User: The target is 4-carboxymuconolactone decarboxylase from Bacillaceae.

Target sequence: MTQKDERYKKGMEVLGKLTDETNLNLLKRFNDINSDFEDMMISFGYGEIWTRDQLDLKQRALITLSSLITQGAFDALRFHVRAALHAGLEPKEIVEVVIHCAAYAGFPKSVTAFPIVMEIFEEEGIKLEGNNE

Starting nanobody, numbered sequentially along the chain: QVQLVESGGGLVQPGGSLRLSCAASGFTLIDYDTYWVRQAPGKGPEWLSHMRGLEGTTKYTDSVKGRFTISRDNAKNTLYLQMNSLKPDDTAVYYCVAIRDLPFYKKYWGQGTQVTVSS

This is the structural model for those sequences.
């Protein structure tokens, strides 16, 4: 229990860098629905993997975006595009991941991912300015 | 089952005021980040203001900052937009939007309410 508590605590700290307090509080309230799955995701995914120090937060966000686009896990992609912005990725860097995936995951995956990325940028107030910089 | 319903739109003279309401049912607004978005004829949508769910902090686009105020009544599960010093350029359909990322992404739109600022 002590090791589980430590991993969970570290996982919540990482998530605090990837999302806002509203979303974090929602996770705490879902304990009543399926607390075991939530605990596994937070403790293992964020607390044990994301905390490893060979790659930093921004680098892990890049890998995550690429993996989700390749898998076609587009619901999870929506969260992780916003999380990548929280981690400090620039909008142009996120767009570059989608472009890069066309070469390794195929154009259809990237074509599907682009409007998702653009939708999250719009919600975050990010202007699409490739020509206006 | 899930609904956002805007009300309070109408015709108003330049310099006037309106208060828009957005009543939510089927979910609790404090669990979502909430937005006011408008769409004028022939233009793309403009995301005007938002309020963070739990913390309640707000942000405004420059075109409305100082004139519009977003607020929320948690007991009534209702979002508001107080619009002051209205200009003809504010004429649009106004929508409320609720978004959350976790445990998975949800985005709900209201049906919109027309605001017309004209002499």

Advisor: All structures and changes in binding here are predictions, not measurements.

User: The first trial is D33->N in the binder's CDR1. D33 sits near the target's D20, another acid. What happens?

Advisor: Predicted binding is improved, and the mutation is kept. N33 hydrogen-bonds to target D20 and T22 and rests against T22. Trading repulsion for hydrogen bonds probably outweighs binder L54's lost contacts with target E21 and T22.

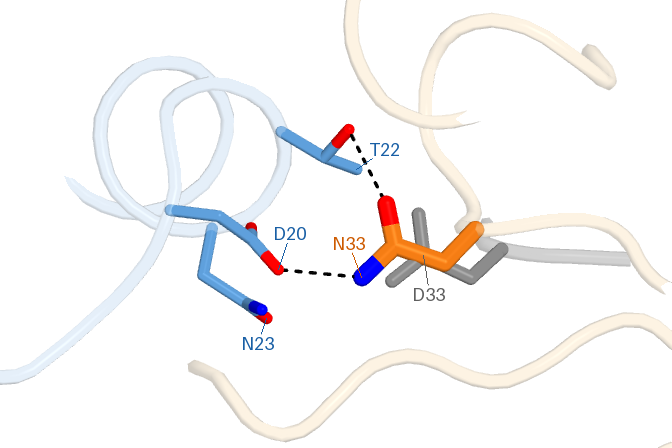
D33->N, with the old side chain gray, the new one orange, and target D20, T22 and N23 blue. These views use one predicted model apiece and draw its polar contacts as dashes; the discussion ignores those that don't recur across predictions.

User: What about Y105->S in CDR3? The tyrosine lies against target R78 and hydrogen-bonds to E119 and E123.

Advisor: The variant is predicted to bind far more weakly than the best design so far, so Y105 stays. No reliable pose emerges, but serine may be too short to reach those partners.

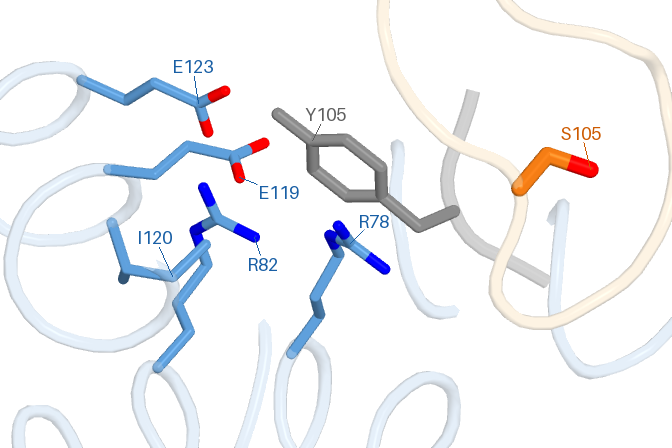
Y105->S with target R78, E119 and E123.

User: And Y35->I in CDR1, where the tyrosine only grazes target E123?

Advisor: Predicted binding is essentially unchanged, and Y35 stays. I35 packs against target E123, and binder H50 hydrogen-bonds to that residue's backbone, but the added contacts bring no clear benefit.

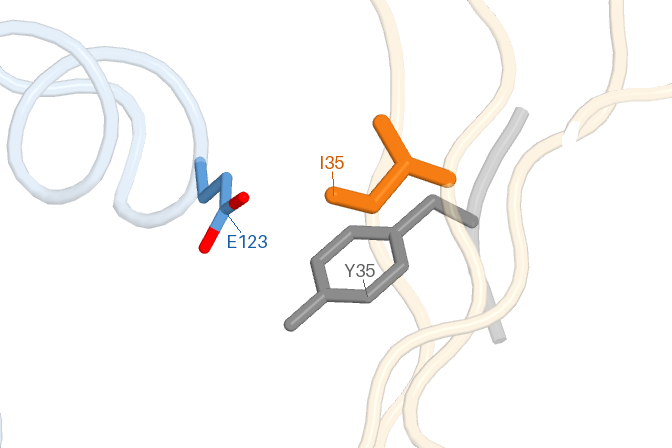
Y35->I with target E123.

User: Next come T34->S in CDR1 and L54->I in CDR2. Neither old residue touches the target consistently.

Advisor: This variant is predicted to bind more tightly and becomes the best design so far. I54 nestles against target E21, T22 and N25, with a backbone hydrogen bond to T22, and binder E55 now engages E21. S34 makes no lasting contact. Isoleucine may seat the loop better, though the mutations' effects cannot be separated.

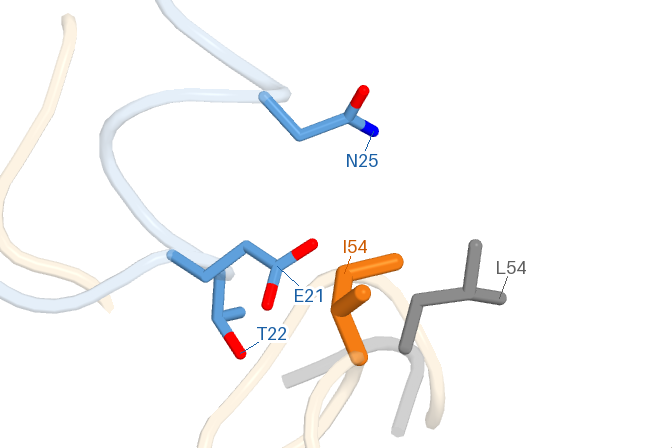
L54->I with target E21, T22 and N25.

User: What if I54->D is paired with Y105->S? I54 touches target E21, T22 and N25, while Y105 meets target R78 and E123.

Advisor: Predicted binding is greatly reduced, and neither is kept. The binder cannot be placed confidently. Y105->S was already damaging alone, so any added cost of an acid near target E21 is unknown.

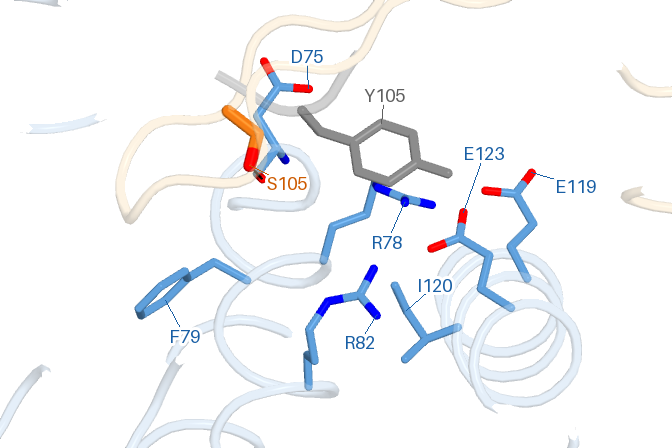
Y105->S with target R78, F79, R82 and E123.

User: How about D101->G with L102->I in CDR3? D101 forms a salt bridge with target R82 and touches F79. L102 contacts target N23, L27 and F79, and both make backbone hydrogen bonds to N23.

Advisor: Much weaker binding is predicted, so both are dropped. G101 retains only the backbone bond, while I102 keeps the packing but loses its bond. The missing salt bridge, a looser loop or isoleucine's different branching could each contribute.

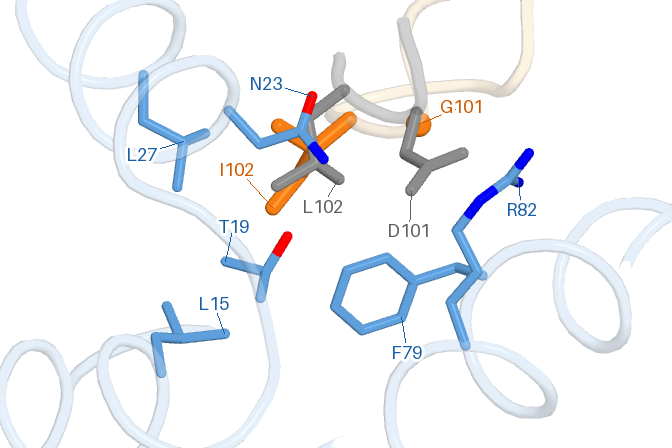
D101->G and L102->I with target N23, L27, F79 and R82.

User: What does R52->K do in CDR2? The arginine now just brushes target D20 and T22.

Advisor: It improves predicted binding and joins the best design so far. K52 forms a salt bridge with target D20. Since the charge is the same, the likely advantage is how lysine's smaller tip fits beside that acid.

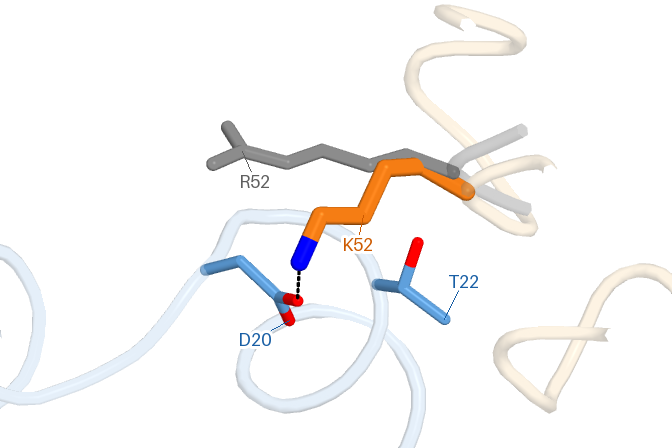
R52->K with target D20 and T22.

User: Now L102->D with Y105->R. The leucine lies against target N23, L27 and F79, and the tyrosine contacts R78 and E123.

Advisor: Predicted binding falls sharply, and neither carries forward. There is no trustworthy pose to inspect. An acid beside hydrophobic target L27 and F79 could be costly, as could a positive charge beside R78.

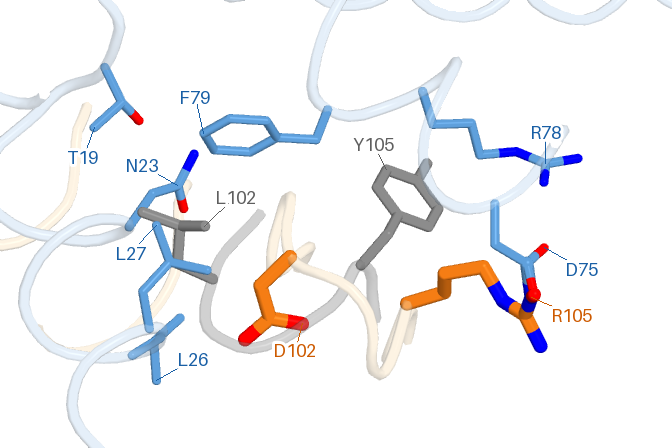
L102->D and Y105->R with target N23, L27, R78 and F79.

User: And G53->L in CDR2? The glycine makes a backbone hydrogen bond to target T22.

Advisor: The variant is predicted to bind more weakly, so G53 remains. L53 keeps that bond and packs against T22, but binder K52 loses its salt bridge to target D20, and binder I54 and W47 lose hydrogen bonds to target T22 and E122, respectively. The extra bulk probably shifts the binder.

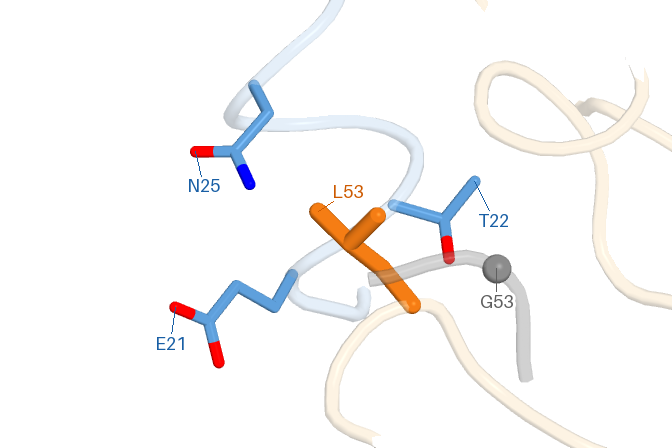
G53->L with target E21, T22 and N25.

User: What about Y35->F with D101->G? Y35 skims target R82 and E123, while D101 contacts target N23, F79 and R82.

Advisor: Predicted binding is greatly reduced, and the pair is discarded. F35 hardly meets the target, G101 loses the packing and the R82 salt bridge, and binder L102 loses its backbone bond to target N23. Both trials containing D101->G fare badly, which implicates it without isolating it.

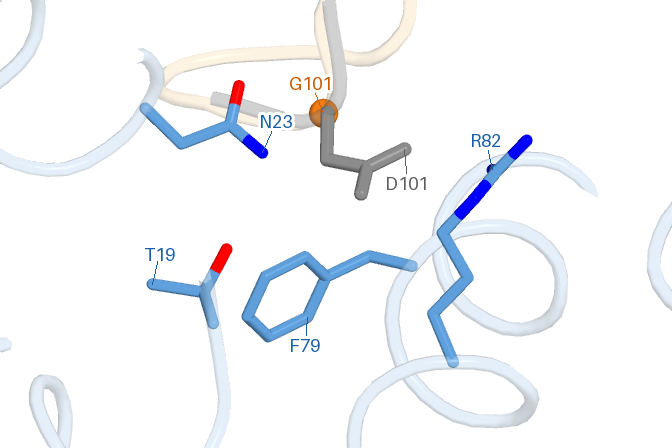
D101->G with target N23, F79 and R82.

User: How does Y105->Q fare? The tyrosine leans on target R78 and hydrogen-bonds to E123.

Advisor: Weaker binding is predicted, so tyrosine stays. Q105 still reaches target R78 but loses the E123 bond, and a new bond from binder K59 to target E124's backbone does not compensate. The retained packing may explain why glutamine costs less than serine did.

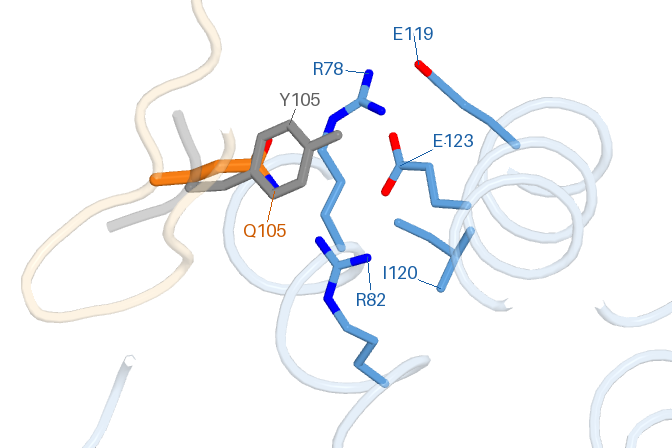
Y105->Q with target R78, E119 and E123.

User: Next is N33->D, restoring the starting residue. N33 hydrogen-bonds to target D20 and T22.

Advisor: Predicted binding drops steeply, and N33 is retained. D33 loses those bonds and again puts a negative charge near target D20. Binder E55 also loses its bond to target T22's backbone. This suggests the site needs the neutral amide, which can donate hydrogen bonds.

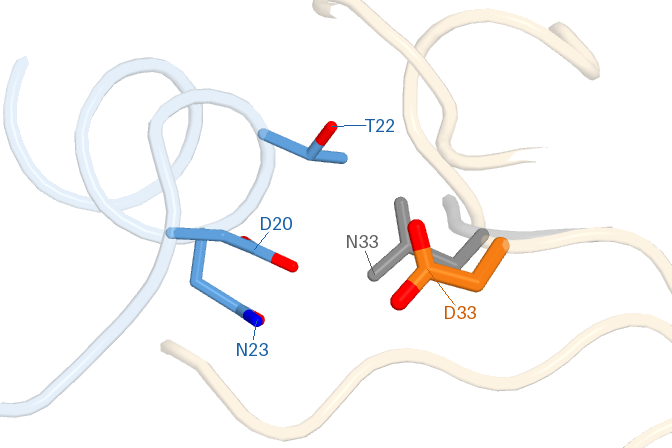
N33->D with target D20, T22 and N23.

User: What about E55->K in CDR2 with L102->H? E55 hydrogen-bonds to target E21 and T22, despite the like charges of D20 and E21. L102 touches target N23, L27 and F79.

Advisor: The variant is predicted to bind far more weakly and is set aside. K55 only grazes target E21, H102 no longer touches target F79, and binder I54 loses its hold on target E21 and T22. Lost bonds and packing probably outweigh any better charge match, though either mutation could be responsible.

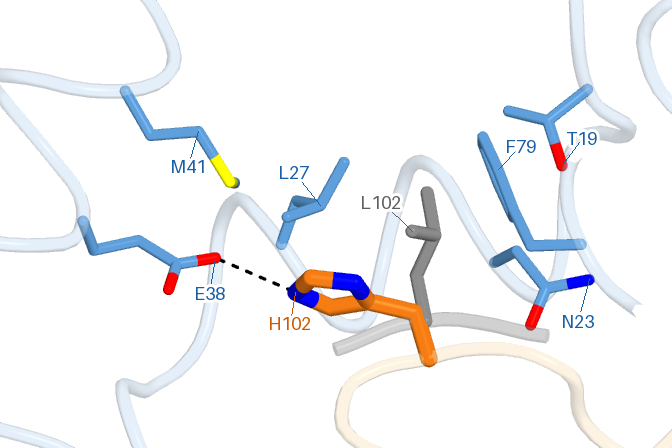
L102->H with target N23, L27 and F79.

User: And Y105->K with K107->Y in CDR3? Y105 contacts target R78 and E123, and K107 forms salt bridges with target E119 and E123.

Advisor: Predicted binding is much reduced, so neither is adopted. The pose is too uncertain to assign contacts. Tyrosine cannot replace those salt bridges, and the new lysine might be repelled by target R78.

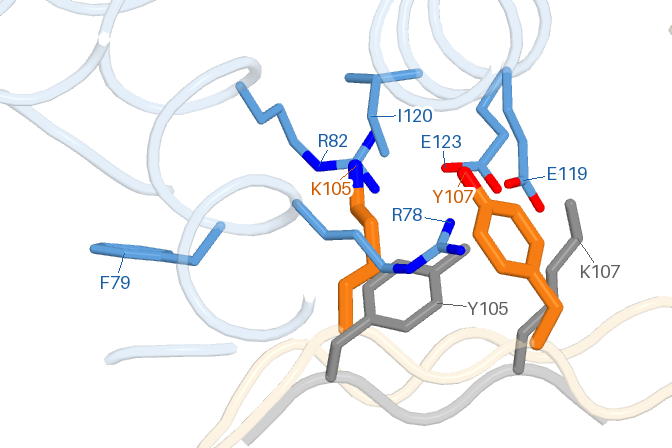
Y105->K and K107->Y, overlaid on the earlier design's pose, with target R78, E119 and E123.

User: What happens with N33->D plus I54->V? N33 bonds to target D20 and T22, and I54 lies against target E21, T22 and N25.

Advisor: Far weaker binding is predicted, and both are rejected. D33 again faces target D20, V54 no longer reaches target N25, and binder L102 loses contact with target L27. N33->D alone caused a large drop, so valine's share is unclear.

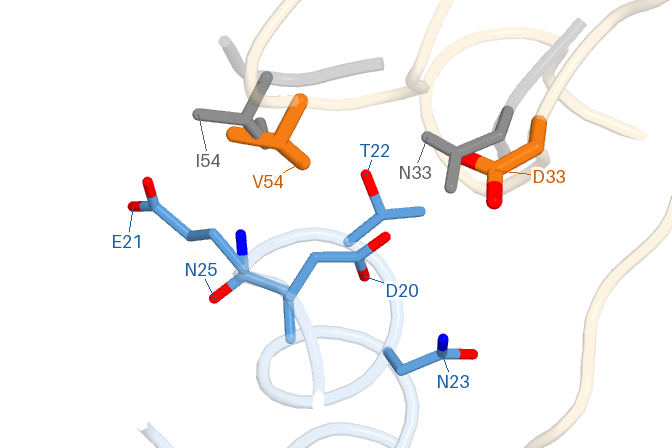
N33->D and I54->V with target D20, E21, T22 and N25.

User: Which design is best overall, and what does this target want from a binder?

Advisor: The best design carries D33->N, T34->S, R52->K and L54->I: QVQLVESGGGLVQPGGSLRLSCAASGFTLIDYNSYWVRQAPGKGPEWLSHMKGIEGTTKYTDSVKGRFTISRDNAKNTLYLQMNSLKPDDTAVYYCVAIRDLPFYKKYWGQGTQVTVSS

It is predicted to bind much more tightly than the starting nanobody, with moderate confidence in the modelled interface.

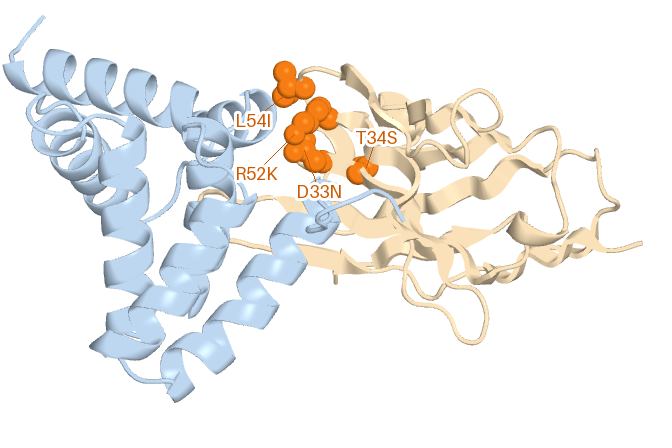
The final complex, with the target pale blue, the binder pale orange, and side chains that differ from the start as orange spheres.

Along the target's D20 to N25 stretch, the predictions favor a neutral hydrogen-bond donor at binder position 33, lysine at 52 and a small glycine at 53. Isoleucine at 54 packs well, although its gain came together with S34.

In CDR3, they favor tyrosine at 105, spanning target R78 and E123. Paired mutations also suggest keeping an acid at 101 for target R82, leucine at 102 for target L27 and F79, and a positive charge at 107 for target E119 and E123. Binder D31, W47 and P103 contact target R29, E122 and F30, respectively, but remain untested.

The predictions argue against an acid at 33, bulk at 53 and smaller polar residues at 105, and less certainly against glycine at 101 or polar side chains at 102.